# Tuning a nanobody against Francisella tularensis dihydrofolate reductase

The starting design is a 118-residue nanobody that lays its CDR3 loop across strands and loops of Francisella tularensis dihydrofolate reductase, while CDR2 and nearby framework residues cradle another target loop. All structures and binding effects here are computed from predictions of the interface, with nothing measured.

Target sequence: DLKNLKKITENKYIVICRKTFESIGRPLPNRKNIILTRNKEYKQDKCLIINSNQDILNYAESKPHYEIFIIARAQIYKEYLKYADRVYIT

Starting nanobody: EVQLQASGGGLVQPGGSLRLSCAASGITFSDYNVSWYRQAPGKQREVVATIFVGGDTKYQDSVEGRFTISRDMAKNTVYLQMNSLKPEDTAVYFCNADGFYGSPEEYWGQGTQVTVSS

Here is the predicted structure of the unmutated complex.
């Protein structure tokens, strides 16, 4: 539920696939919004756009003090388990 | 234009102290997570200390208890107080501001050299 997601990810980094982001409709305030999409031309104000899983890994390695939450669908959940502090399945 | 101005490095003997400063213009640090990173010759750059938007701090294990990160909002400046310095702390130190409240931008300061040697 979006209200609970907002509460537990406040002041954290979140990674959201593009389709999930578009379902939400706007960046969530008080956190770092990262949108994962292979579309290199995708733009979204107030969000960081990352185009590959490797780029997310590189970003996360550069930020070891930060807690990063992956908002993922069940079928891609296993790909992210070893790289994130938490994975949330929608 | 955004600038992060890192300063305060120098040559110091083991057991000595230094205070690094990172002054910002073009952004307000209250909206950014701010970190100090360091890079020694032949090593990967590593995070040393972070002060989060909410004021919480985290430290690399090897510096905890010796280093303190802090900020002065009135001066828009973040500090790294380094005590009980060891030769292993020798590195170029960089400040980093990573945007958080809907700002995706990340900014790096120029490095300042810290050398701990007899």

Numbering runs sequentially along each chain rather than following an antibody scheme. In the nanobody's CDR3, D98 forms a salt bridge with target K32, F100 rests against target Y13 and its neighbors, and E106 pairs with target K63. The nanobody's V47, T50, F52 and K58 surround target H65. Each step mutates the running best, which begins as this design.

## Step 1: T50W and E105D

T50 packs against and hydrogen-bonds to target H65, while E105 has no steady partner. What happens with tryptophan at 50 and aspartate at 105?

The pair is disfavored by the calculation and dropped. No reliable pose emerges, leaving the cause unclear.

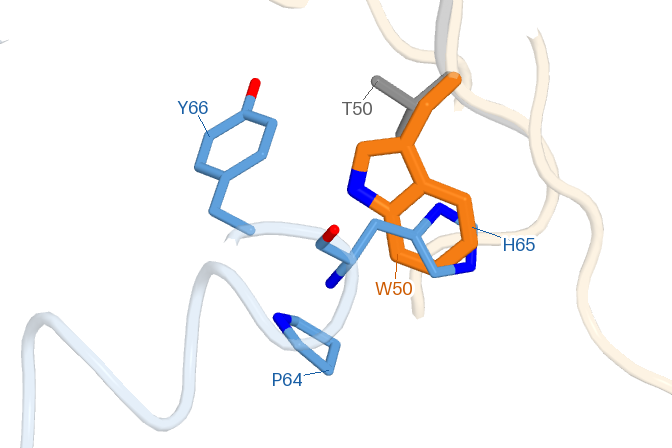
T50W overlaid on the earlier pose near target P64, H65 and Y66, with the old side chain gray, the new one orange and target residues blue. Throughout, dashed lines are the polar contacts of just the one model drawn; a bond that most other predictions lack is treated as absent in the text.

## Step 2: T50Y, Y59N and F100D

The nanobody's T50 holds target H65, and its Y59 grazes the same residue. F100 covers target N11, Y13 and N30 through K32. How does replacing all three go?

The variant is a poorer predicted binder and cannot be placed confidently. Trading a broad ring for a small charged group may cost packing, though F100D is not tested alone.

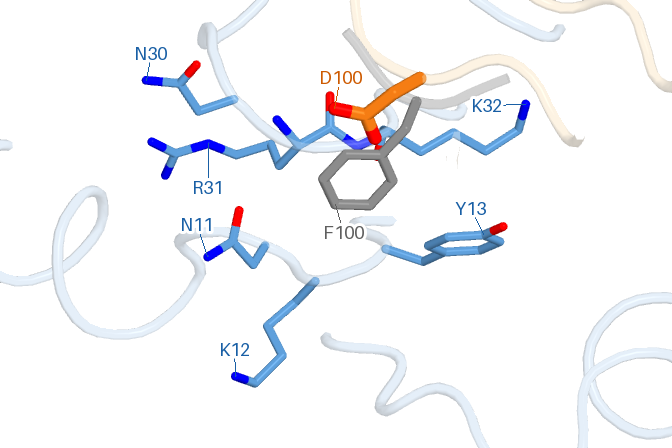
F100D beside target N11 through Y13 and N30 through K32.

## Step 3: T50V, D98L and P104S

T50 hydrogen-bonds to target H65, D98 bonds with target Y13, K32 and Y59, and P104 lies on target K46 through L48. Can valine, leucine and serine stand in?

Together they are predicted to be strongly deleterious. The pose is uncertain, plausibly because valine and leucine cannot make side-chain hydrogen bonds and serine lacks proline's rigidity.

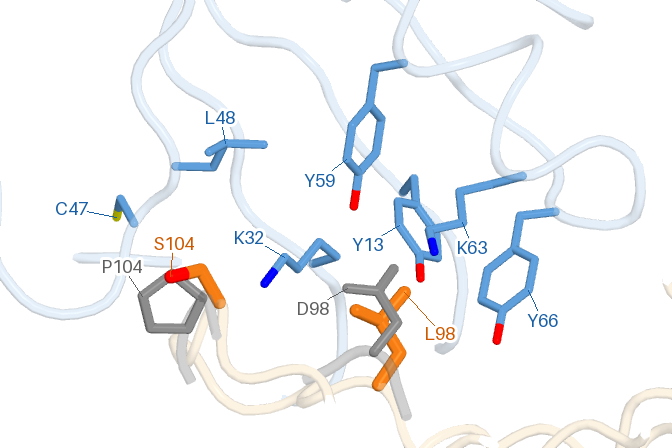
D98L and P104S with target Y13, K32, C47, L48 and Y59.

## Step 4: D98R

D98 pairs with target K32 and hydrogen-bonds to target Y13 and Y59. What does reversing its charge do?

The calculation strongly disfavors it, and the starting design remains the running best. There is no dependable pose, but a long, positive arginine probably suits the neighborhood of target K32 badly.

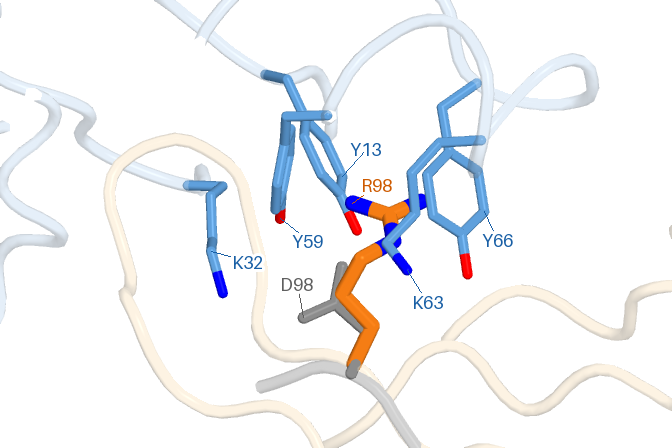
D98R overlaid on the earlier pose near target Y13, K32, Y59 and K63.

## Step 5: F52M and F100W

F52 leans on target H65 and Y66, and F100 on the patch around target Y13. What comes of a flexible methionine and a larger ring?

This is a better predicted binder and becomes the running best. M52 keeps only target Y66, while W100 adds target K12. Elsewhere, the nanobody's S35 gains a hydrogen bond to target Y66, and Y101 reaches target P27 and K46. The broader footprint may explain the gain, which cannot be assigned to either mutation alone.

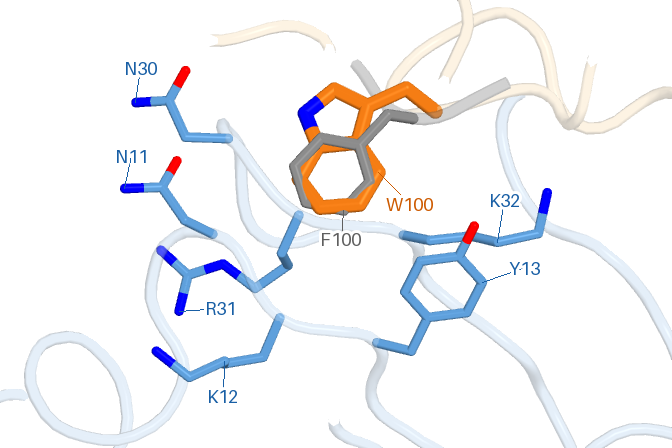
F100W against target N11 through Y13 and N30 through K32.

## Step 6: T50W

T50 now touches target Y66 as well as hydrogen-bonding to target H65. Is there room for tryptophan?

The mutation is predicted to be roughly neutral and is not kept. W50 contacts both residues, and S35 gains a hydrogen bond to target H65, but K58 loses that histidine and V47 loses target P64. Gains and losses seem to cancel.

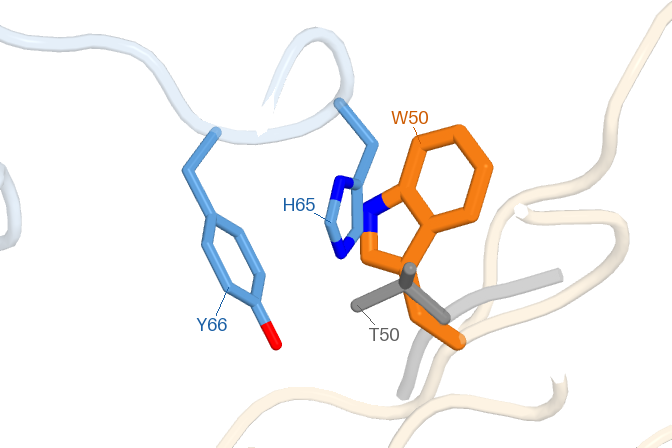
T50W next to target H65 and Y66.

## Step 7: W100F and Y101F

W100 spans target N11 through Y13 and N30 through K32, while Y101 lies along target P27 through P29 and K46. What if both become phenylalanine?

The result is a far poorer predicted binder. F100 loses target K32, F101 touches only target N30, and P104 loses target K32, K46 and C47. The spread of these losses suggests that CDR3 shifts.

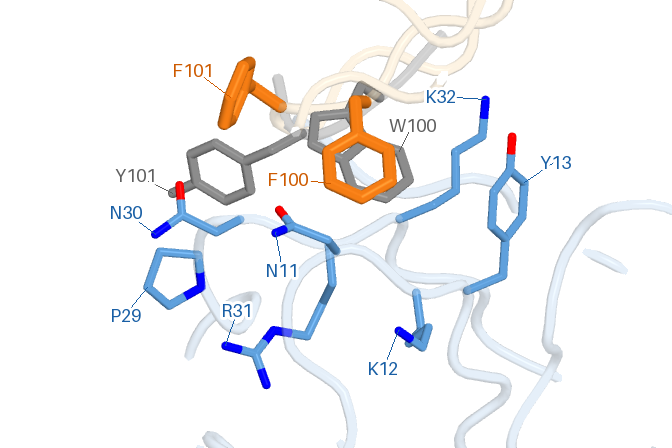
W100F and Y101F near target Y13 and P29 through K32.

## Step 8: T50W, W100F and G102W

T50 meets target H65 and Y66, W100 covers the target Y13 patch, and G102 only brushes target K46. How does this redistribution of rings fare?

It is disfavored by the calculation. F100 keeps the same partners and W102 settles against target K46, while K58 and V47 lose contacts as in step 6. These changes do not clearly explain the decline.

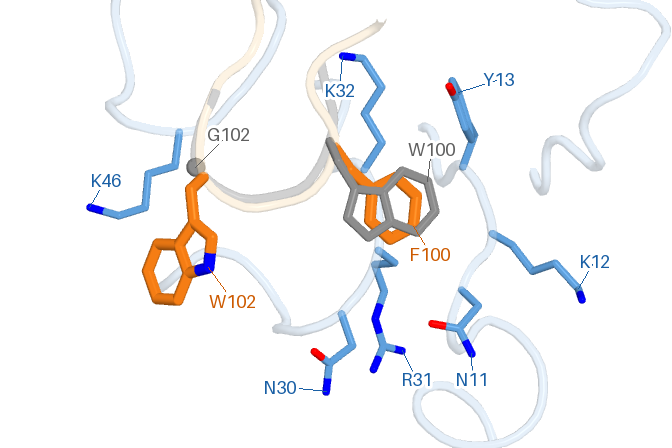
W100F and G102W with target Y13, N30 through K32 and K46.

## Step 9: K58L, G99D and W100S

K58 hydrogen-bonds to the backbone of target H65, the G99 backbone bonds to target K32, and W100 covers the adjoining patch. What follows from changing all three?

The combination is predicted to be highly deleterious, with no trustworthy pose. Serine gives up the ring's surface, and aspartate may not fit where glycine does, but their effects cannot be separated from K58L.

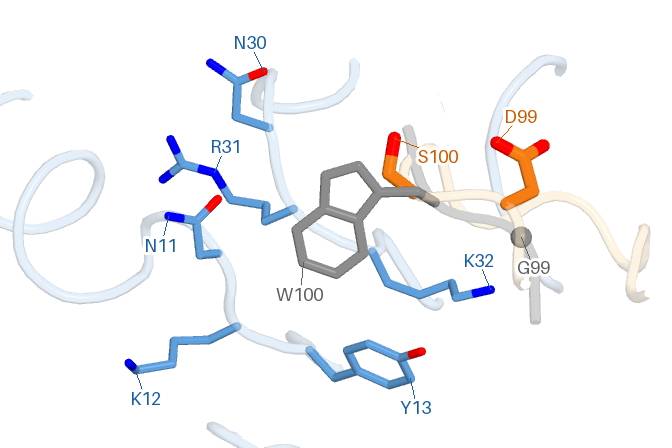
W100S and G99D beside target N11 through Y13 and N30 through K32.

## Step 10: N33W and W100D

The nanobody's N33, in CDR1, hydrogen-bonds to target Y13 and touches target Y66. W100 also contacts target Y13. What if 33 gains a tryptophan as 100 loses one?

The calculation heavily disfavors the exchange and finds no convincing placement. Crowding at 33 or lost packing at 100 could be responsible.

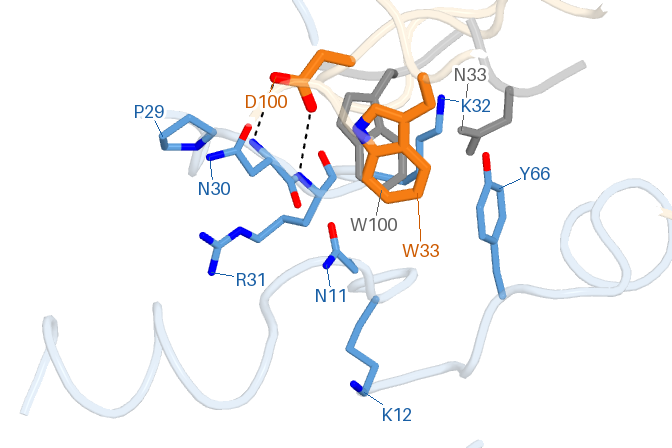
W100D and N33W near target N11, K12, P29 through K32 and Y66.

## Step 11: Y101I and P104N

Y101 rests on target P27 through P29 and K46. P104 sits on target K46 through L48, its backbone bonded to target K32. Do these positions need their rings?

The variant is a much poorer predicted binder, with an unresolved pose. Losing a flat aromatic face and proline's backbone restraint together may unsettle CDR3.

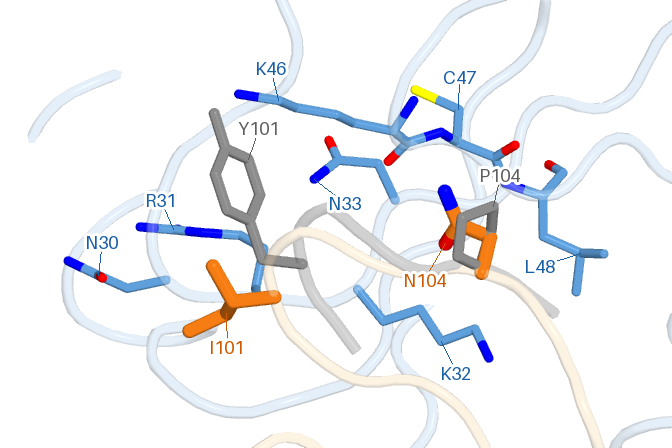
P104N and Y101I with target N30 through N33 and K46 through L48.

## Step 12: G102W

G102 makes only glancing contact with target K46. What does tryptophan do here by itself?

It is predicted to be deleterious. W102 lies against target K46 and no other contact is lost, so the contacts offer no explanation. The loop may miss glycine's flexibility in this background.

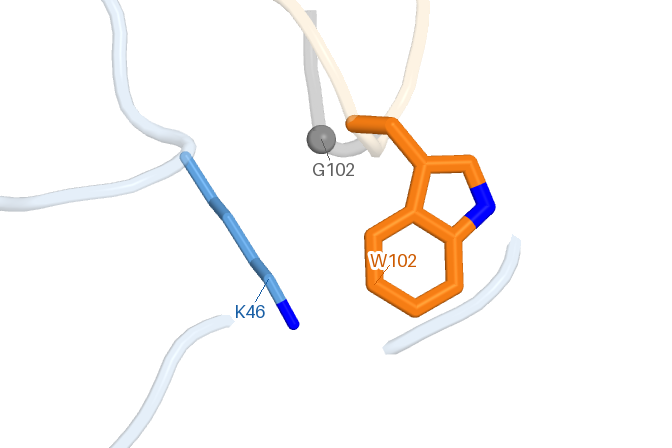
G102W beside target K46.

## Step 13: G99S, W100T and Y101L

G99 bonds to target K32 through its backbone, while W100 and Y101 cover the surfaces around target Y13 and P29. Can three nonaromatic side chains serve?

The trio is strongly disfavored by the calculation. T100 gains a backbone hydrogen bond with target R31 but covers less, and S99 and L101 hardly reach the target. The nanobody's N33 and D98 also lose hydrogen bonds to target Y13 and Y59, respectively. The new bond apparently cannot offset these losses.

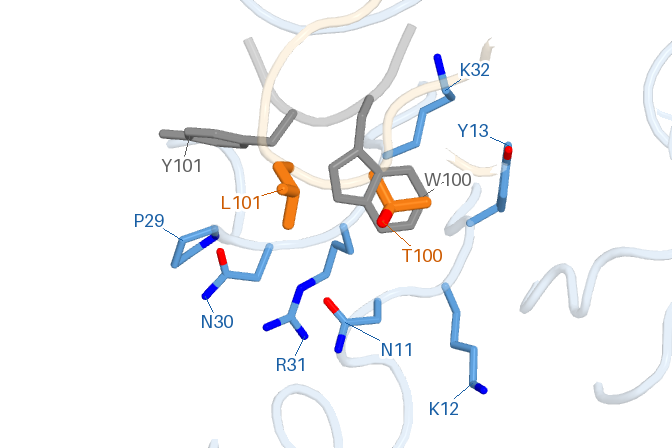
W100T and Y101L near target N11 through Y13 and P29 through K32.

## Step 14: S35D and Y101L

S35, in CDR1, hydrogen-bonds to target Y66, and Y101 lines target P27 through P29. What about an acid at 35 and leucine at 101?

This is a poorer predicted binder. D35 keeps the hydrogen bond and adds a salt bridge to target K63, but L101 has no steady contact. The lost aromatic packing probably outweighs the added charge pair.

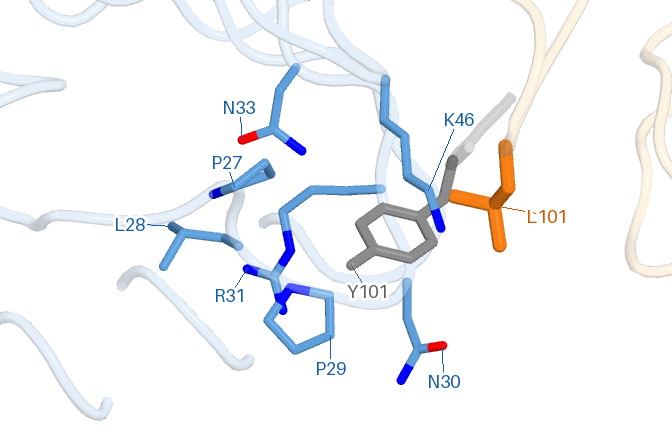
Y101L with target P27 through R31 and K46.

## Step 15: T50W, P104V and E106D

T50 contacts target H65 and Y66, P104 engages target K32 and K46 through L48, and E106 pairs with target K63. How do tryptophan, valine and a shorter acid compare?

The calculation disfavors them, so the step 5 design remains the running best. D106 retains the salt bridge, and W50 behaves much as in step 6. V104 preserves the packing but loses the backbone hydrogen bond to target K32, hinting that proline helps position the backbone.

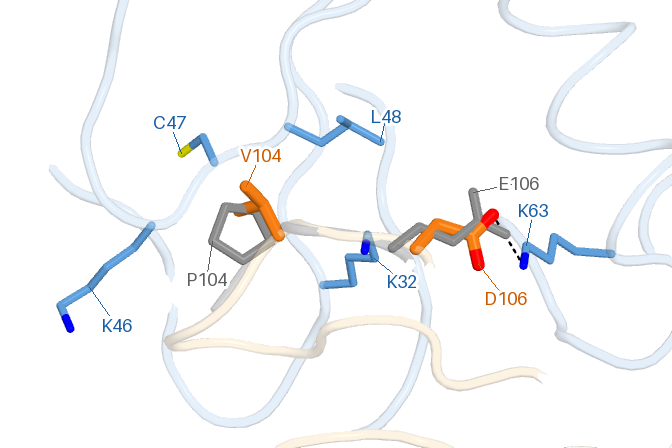
P104V and E106D with target K32, K46 through L48 and K63.

## Step 16: T50W, Y101F and G102W

T50 sits by target H65 and Y66, Y101 covers target P27 through P29 and K46, and G102 skims that lysine. What do these three mutations do together?

They are predicted to be beneficial, and all enter the running best. W50 and F101 keep their predecessors' packing partners, W102 leans on target K46, and S35 bonds to target H65. Y37 and K58 lose hydrogen bonds to the target backbone, and V47 leaves target P64.

Alone, T50W is predicted to be neutral and G102W deleterious. The gain therefore seems to depend on Y101F or on the combination.

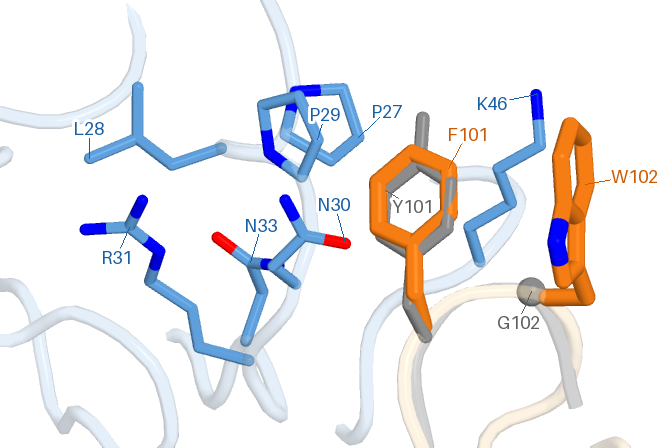
Y101F and G102W against target P27 through R31 and K46.

## Step 17: V34Y and F101W

V34 scarcely meets target Y66, while F101 lies on target P27 through P29 and K46. What happens when both grow?

The variant is a far poorer predicted binder and lacks a reliable pose. Position 34 usually points into a nanobody's core, so tyrosine may disturb the fold. Tryptophan might also be too large at 101.

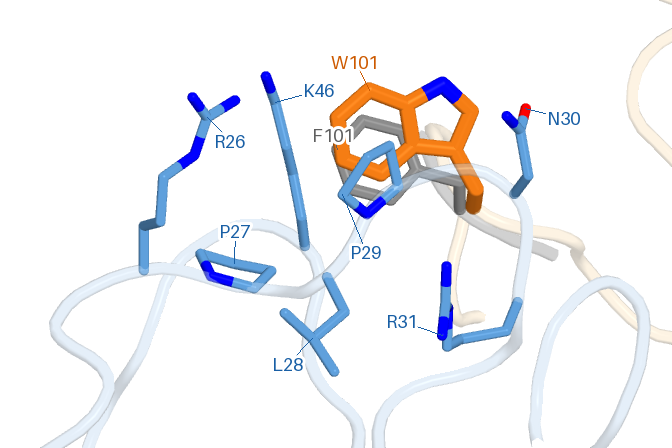
F101W near target R26 through R31 and K46.

## Step 18: W100F

W100 still covers target N11 through Y13 and N30 through K32. How does phenylalanine fare in the current background?

It is favored by the calculation and joins the running best. F100 gives up target K12, and D98 stops packing against target Y13 while keeping its hydrogen bond, so added contact is not the explanation. Perhaps the smaller ring fits better beside F101 and W102.

This sequence differs from the disfavored step 8 variant only by Y101F, which supports phenylalanine at 101 in this setting.

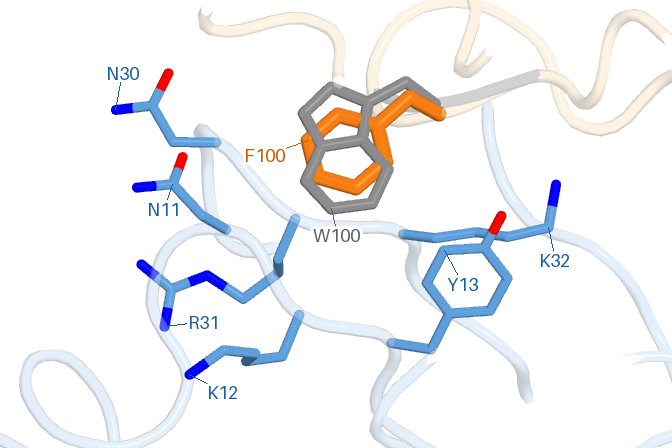
W100F against target N11 through Y13 and N30 through K32.

## Step 19: S103N

S103 lies at the fringe of the interface, just brushing target K32 and K46. Does asparagine make a difference?

The mutation is predicted to be strongly deleterious and is dropped. N103 grazes target K32, D98 gains a salt bridge to target K63, and F100 reaches target K12. These contacts do not account for the decline, which may reflect the loop's shape.

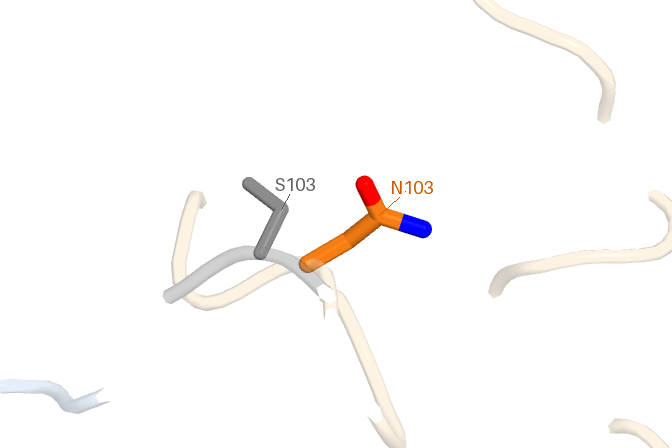
S103N, with no target residue close enough to be drawn.

## What this target wants from a binder

The overall best is the step 18 design, carrying T50W, F52M, Y101F and G102W, with position 100 back at phenylalanine. It is a far better predicted binder than the start, and its interface is modelled with confidence.

Final nanobody: EVQLQASGGGLVQPGGSLRLSCAASGITFSDYNVSWYRQAPGKQREVVAWIMVGGDTKYQDSVEGRFTISRDMAKNTVYLQMNSLKPEDTAVYFCNADGFFWSPEEYWGQGTQVTVSS

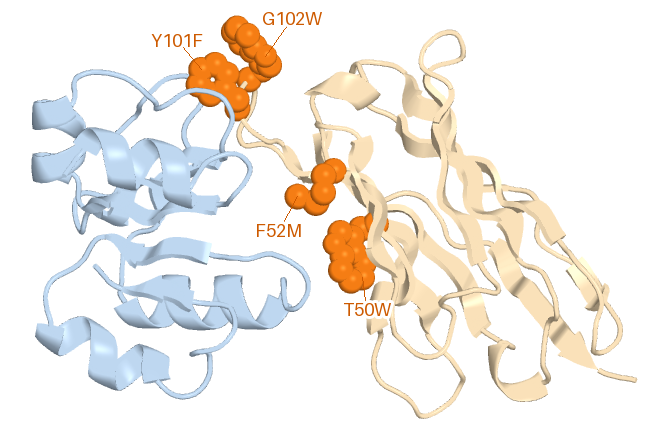
The final complex, with the target pale blue, the nanobody pale orange and side chains that differ from the start as orange spheres.

The predictions favor a CDR3 anchored on target K32. The nanobody's D98 supplies the negative charge and a hydrogen bond to target Y13, while G99 and P104 supply backbone hydrogen bonds. An acid at 106 pairs with target K63.

Around that anchor, they favor aromatic packing: F100 on the target Y13 patch, F101 along target P27 through P29, and W102 on target K46. At target H65 and Y66, the favored design offers packing from W50 and M52 and hydrogen bonds from the small, polar S35. These choices depend on one another, since the F100 and F101 pair is favored with W50 and W102 present and strongly disfavored without them.

The clearest things to avoid are arginine at 98 and asparagine at 103, each strongly disfavored alone. Every variant that removes the aromatic ring at 100 or 101, or replaces G99 or P104, is also a poorer predicted binder, although those mutations always come with others.